The target is the bacterial enamine deaminase RidA.

Target sequence: MRITIVVAALLWGGAATVAAQDHQVINPPGASVGLPFSSAVRVGNMLYLSGQIGNTPGTRQLADTGIAGQTKQAFENIKTVLAAAGSSLERVVKCTVFLLDIKDYAAMNAVYATYFPKDPPARSTVAGSGLALGARVEIECIATVGS

Starting minibinder: GFAEFARKRVKGFIKFGFFPDEDGNPLDPDDPEQRDNARTAAAIVIVLLLDRLEESGDLDDPELREELEEAMDEFDDYFDEDQRERIRRYRASQ

Every structure and outcome here comes from a computer model's reading of the interface, not from an experiment.

## Design 1: Q34D and D36R

Both swaps are in binder helix 2, where Q34 rests against target K103 and D36 has no steady contact. The design ranks worse than the starting sequence, which remains the parent. The model cannot place it confidently, so there are no new contacts to inspect. Shortening Q34 may cost packing, even though aspartate could pair with a lysine.

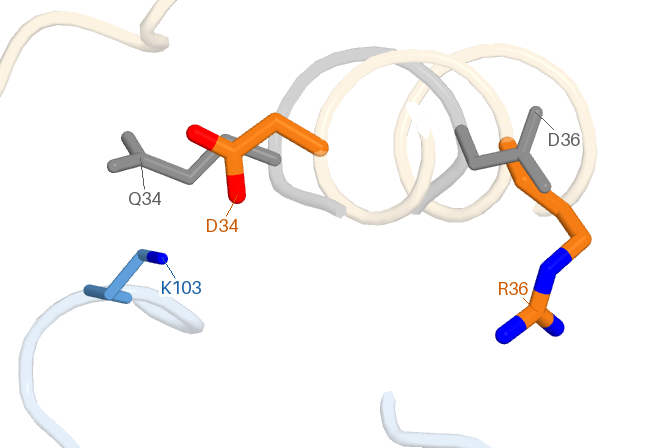
Q34D and D36R with target K103, showing old side chains in gray, new ones in orange and target residues in blue. Dashes in these pictures mark polar contacts in a single prediction; a bond that most other predictions lack is treated as absent in the text.

## Design 2: Q34D and A38N

The same swap at the K103 contact now comes with one at binder A38, which grazes target A107. This pair is expected to reduce affinity sharply and is dropped. Again, no reliable pose emerges. The steeper fall suggests that asparagine is too large or polar for position 38, though it is never tested alone.

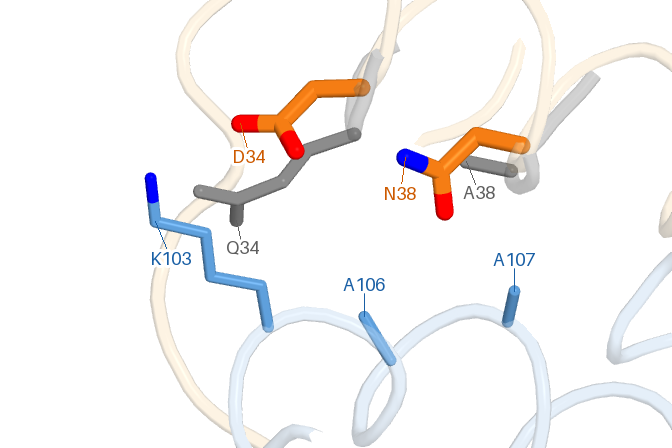
Q34D and A38N with target K103, A106 and A107.

## Design 3: P32E and I44V

In binder helix 2, P32 makes no lasting contact, while I44 lies against target A68 and K72. The model finds this design more likely to bind, and it becomes the parent sequence. V44 keeps both contacts and adds target V111, while E32 stays unengaged. The smaller branched side chain may let the helices settle together, although either swap could be responsible. The gain comes despite binder D80 approaching the like-charged target D64.

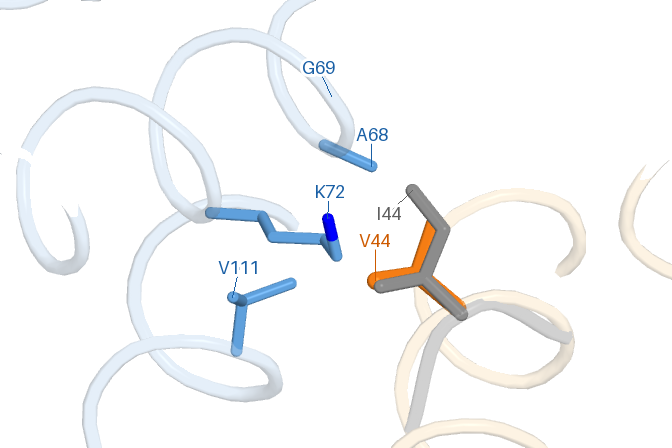
I44V with target A68, G69, K72 and V111.

## Design 4: R9P and R52P

Binder R9 in helix 1 and R52 in helix 2 hydrogen-bond to the target backbone at A110 and T114, respectively. With both replaced, the design ranks far worse and is discarded. It has no confident placement on the target. Proline cannot donate these hydrogen bonds and tends to break helices, so the fold probably suffers along with the interface.

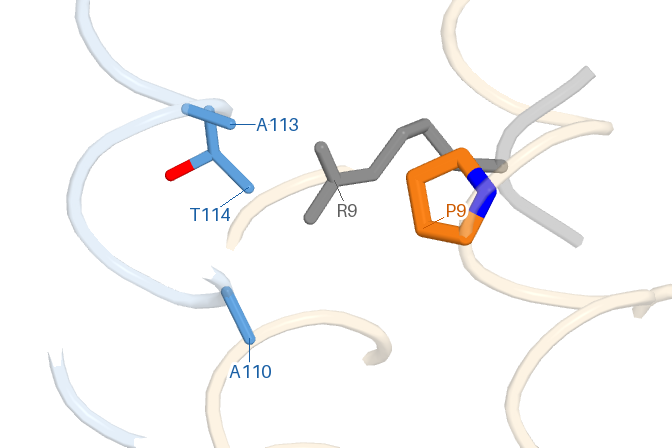
R9P with target A110, A113 and T114.

## Design 5: E22Y and L49I

Binder loop residue E22 has no steady partner in this parent, and L49 in helix 2 only brushes target T114. The ranking is essentially unchanged, so the parent sequence stays. Neither new side chain holds a contact, which may explain the indifference, although binder F5 picks up target A113.

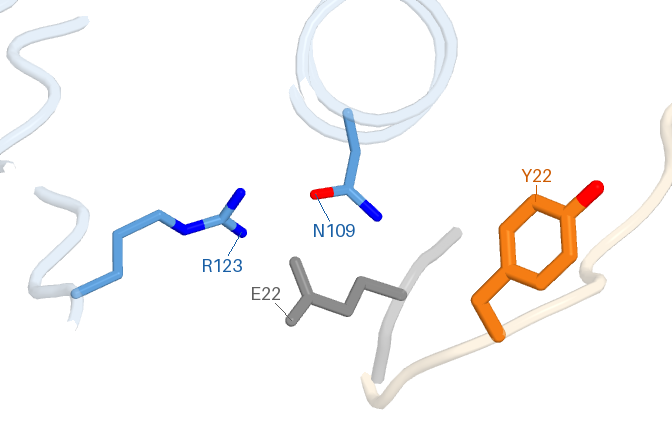
E22Y with target N109 and R123.

## Design 6: F5V and D21M

F5 in binder helix 1 covers target T114 and P117, and D21 in the loop touches target A106. By the model, the result is less likely to bind, and it is not kept. V5 loses contact, M21 meets target N109 instead of A106, and binder R9 loses its bond to target A110, which binder V45 now touches. Valine is probably too short to stand in for the ring.

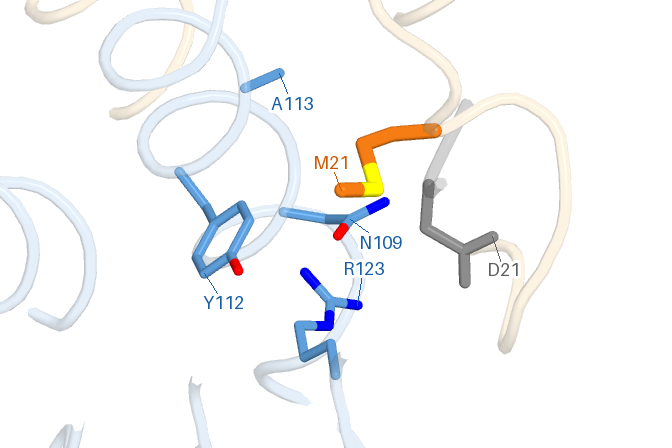
D21M with target N109, Y112, A113 and R123, with the old binder overlaid on the new pose.

## Design 7: R52S

This single swap in binder helix 2 replaces the arginine that hydrogen-bonds to the backbone of target T114. It is expected to reduce affinity, so R52 stays. Serine makes no lasting contact, presumably because it cannot span the gap. In the binder loop, P26 takes over from D23 against target Y105.

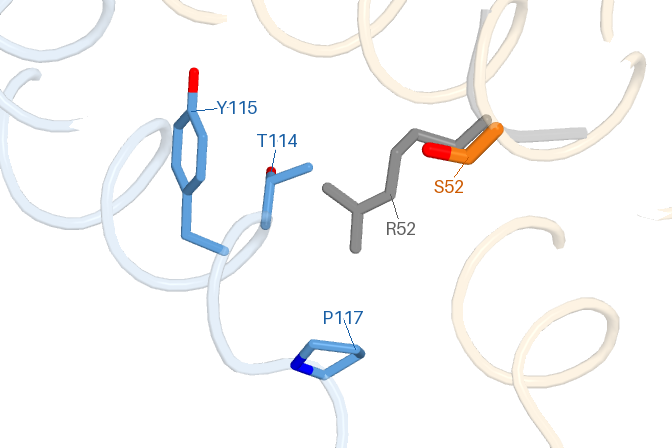
R52S with target T114, Y115 and P117.

## Design 8: F5G and R9A

Two side chains in binder helix 1 are trimmed: F5, which sits on target T114 and P117, and R9, which bonds to the target A110 backbone. The design ranks worse and is set aside. Both positions lose contact, as do binder D23 with target Y105 and binder D31 and Q34 with target K103. Binder F13 gains target A110 and binder F19 gains N109 and A113, but this new packing apparently cannot compensate.

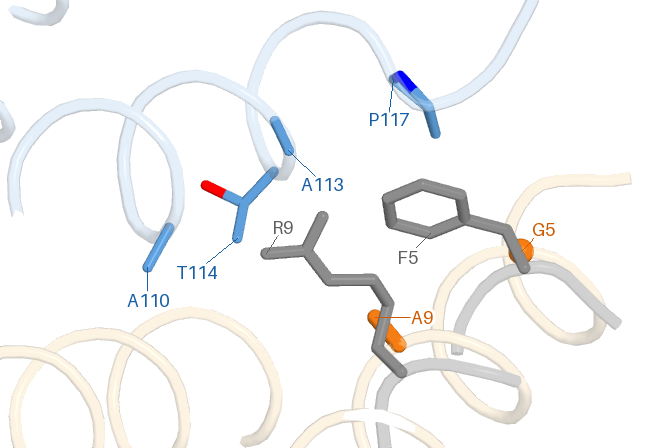
F5G and R9A with target A110, A113, T114 and P117.

## Design 9: G17D

G17 lies in the binder loop after helix 1, with no stable contact to the target. Aspartate here is expected to enhance affinity greatly, and the swap joins the parent sequence. D17 has no target partner either. Instead, binder E22 now packs against target I102 and Y105, binder D23 leaves Y105, and binder Q34 hydrogen-bonds to the target K103 backbone. The effect seems indirect: replacing a flexible glycine may favor a loop shape that fits this patch.

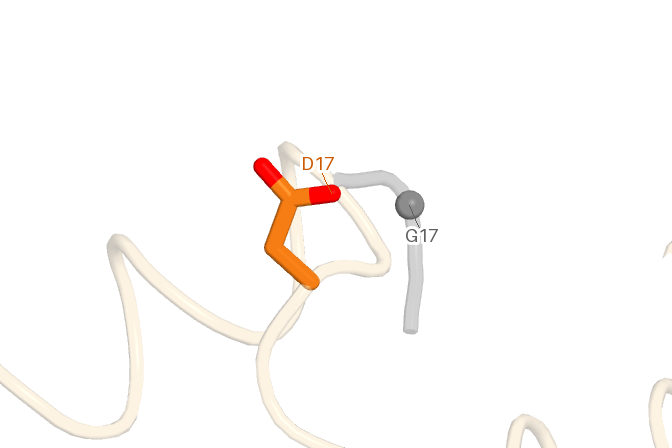
G17D with the old binder overlaid on the new pose and no target residue near enough to draw.

## Design 10: I14L and D23N

Neither I14 in binder helix 1 nor D23 in the loop holds a target contact in the current parent. The pair ranks better, and both swaps carry forward. The new residues also stay unengaged, but binder R9 adds a hydrogen bond to target T114 and binder F19 spreads onto target N109 and A113. Meanwhile, binder D31 and Q34 lose their polar links to target K103, and binder N37 leaves target I67. A small repositioning of helix 1 and the loop could explain the trade.

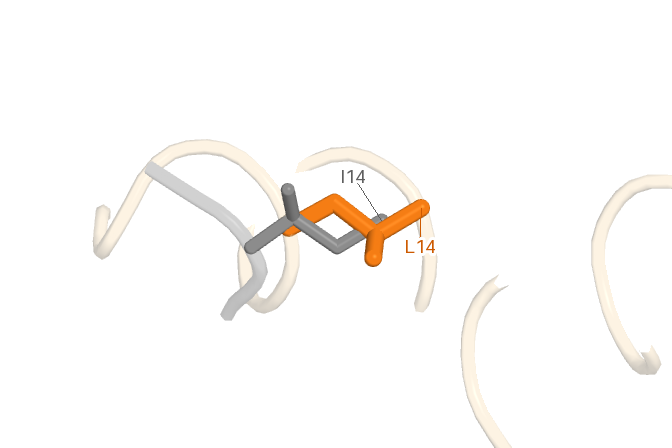
I14L, with no target residue close enough to show.

## Design 11: F5V and A41L

Binder F5 still lies over target T114 and P117, while A41 in helix 2 faces target A107. The model considers this design far less likely to bind, and it is rejected. No dependable pose is found. An alanine-to-alanine contact probably leaves little room for leucine, which would compound the loss of the ring at position 5.

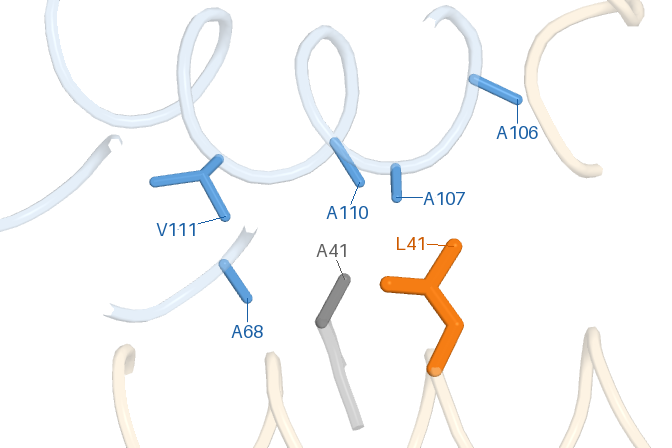
A41L with target A68, A106, A107, A110 and V111.

## Design 12: F5W and L27F

Larger aromatics replace binder F5, on target T114 and P117, and binder loop residue L27, on target A106. This combination ranks far worse, leaving the parent sequence in place. W5 keeps its partners and adds target A113, F27 stays on A106, and binder N37 regains target I67. However, binder R9 loses its bond to T114, and binder E22 loses target I102 and K103. Extra bulk at either site may nudge those residues out of position.

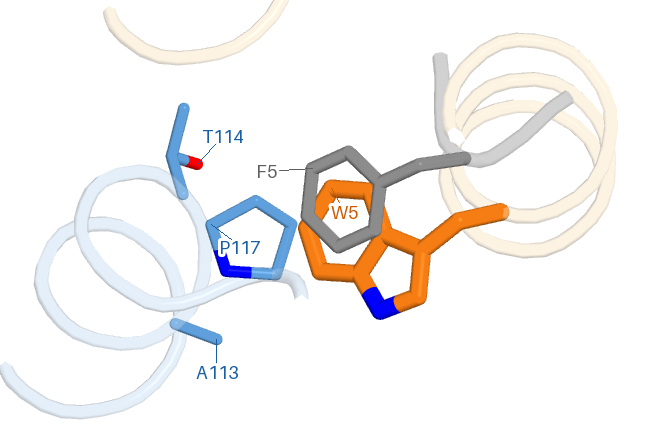
F5W with target A113, T114 and P117.

## Design 13: V45I and L48Q

In binder helix 2, V45 contacts target V111 and T114, and L48 nestles among target K72, T114 and Y115. Together the swaps are expected to reduce affinity substantially, and neither is kept. I45 adds target A110. Q48 hydrogen-bonds to T114 and Y115 but packs only against Y115, and binder R9 loses its own bond to T114. The new polar bonds seem a poor exchange for leucine's hydrophobic packing.

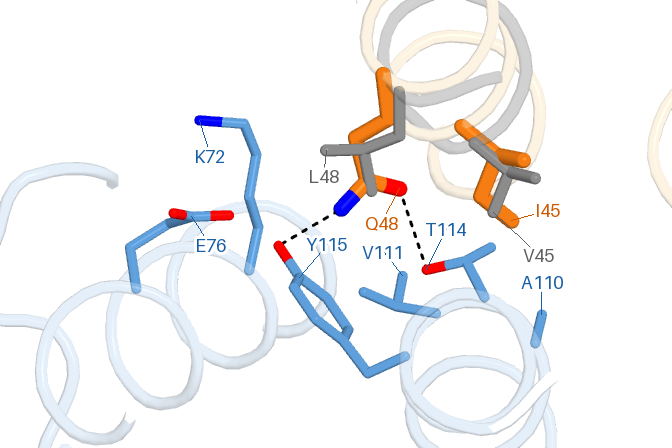
L48Q and V45I with target K72, E76, A110, V111, T114 and Y115.

## Design 14: V45I

Here binder V45, against target V111 and T114, is swapped alone. The design ranks worse, so valine remains. I45 keeps V111 but trades T114 for target A110, suggesting that one extra carbon disturbs a snug fit. Because the drop is smaller than in design 13, L48Q probably carries a cost of its own.

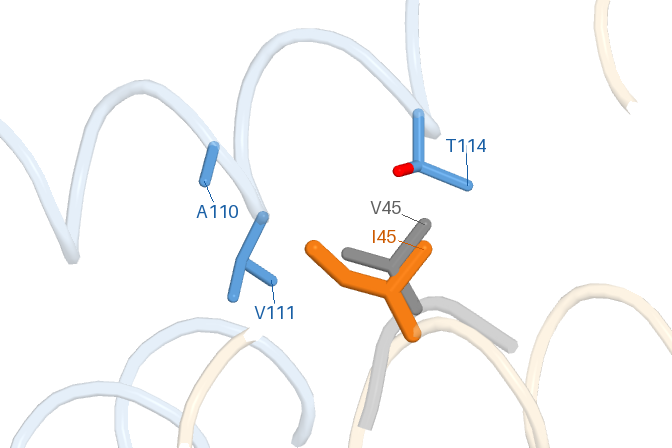
V45I with target A110, V111 and T114.

## Design 15: D21V and E22W

In the binder loop, D21 skims target Y105 and A106, while E22 lies against target I102, K103 and Y105. Binding becomes much less likely by the model, and the parent sequence stands. V21 has no steady contact and W22 retains only Y105. Binder F19 loses target N109 and A113, although binder Q34 and N37 pick up target K103 and D104. Two hydrophobic replacements for acidic residues may reshape the loop. The tolerance of an aromatic in design 5 could reflect a parent in which E22 is not yet engaged.

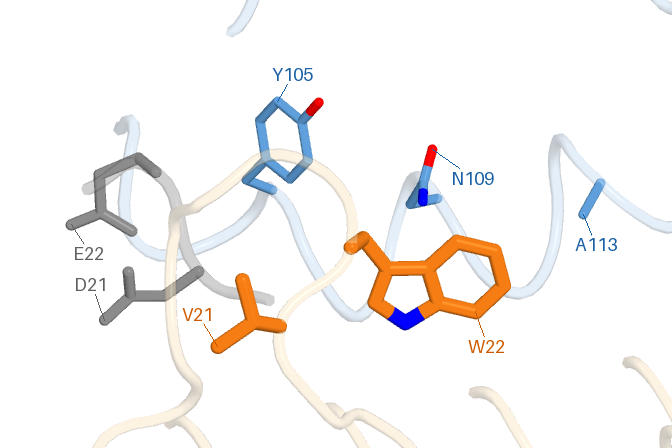
E22W and D21V with target Y105, N109 and A113, with the old binder overlaid on the new pose.

## Design 16: P20F and E22D

Binder P20 lightly touches target Y105 and A106, in the same loop that sets E22 against target I102, K103 and Y105. The pair ranks far worse and is not adopted. F20 gains nothing for its size, D22 misses K103, and binder F19 again leaves target N109 and A113, while binder Q34 and N37 touch target K103 and I67. Since the charge is preserved, lost reach at 22 or lost rigidity at 20 is the likelier cause.

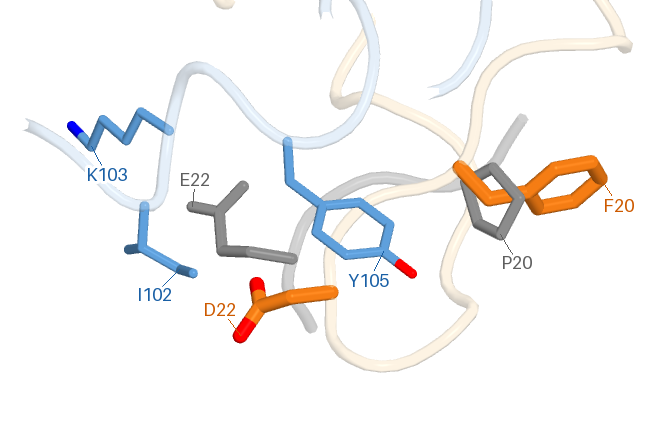
E22D and P20F with target I102, K103 and Y105.

## What the predictions favor

Design 10 is the best overall, carrying I14L, G17D, D23N, P32E and I44V. It ranks far better than the start and has a confidently predicted interface.

Final sequence: GFAEFARKRVKGFLKFDFFPDENGNPLDPDDEEQRDNARTAAAVVIVLLLDRLEESGDLDDPELREELEEAMDEFDDYFDEDQRERIRRYRASQ

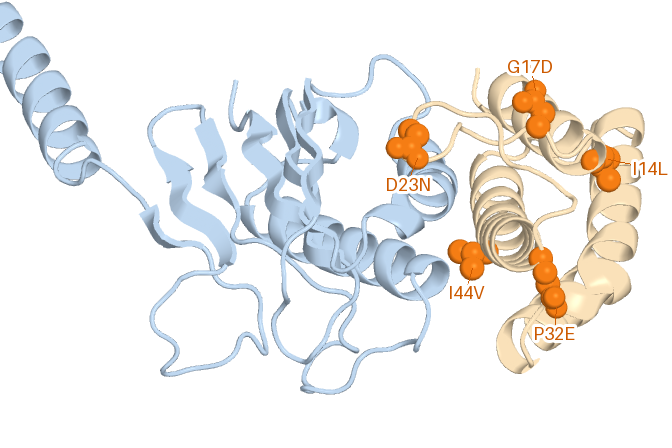
The final complex, with the target in pale blue, the binder in pale orange and side chains that differ from the start as orange spheres.

The predictions favor compact hydrophobic residues along binder helix 2: alanine at 41 against target A107, valines at 44 and 45 around target V111, and leucine at 48 among target K72, T114 and Y115. In helix 1, binder F2 and F5 cover target P117. Long hydrogen-bond donors appear to suit binder positions 9 and 52, where arginine can reach the target backbone.

In the binder loop, the model favors F19 on target N109, A110 and A113, E22 on target I102, K103 and Y105, and L27 on target A106. Aspartate is strongly preferred to glycine at 17, apparently for loop shape. Of the five retained swaps, only I44V makes steady target contact, so the supporting positions deserve attention too.

The clearest things to avoid are serine at binder position 52 and isoleucine at 45, each tested alone. Paired swaps argue less directly against prolines within the helices, bulk at 38 or 41, a polar residue at 48, a smaller or larger residue at 5, and changes to positions 20 to 22 once the loop is seated.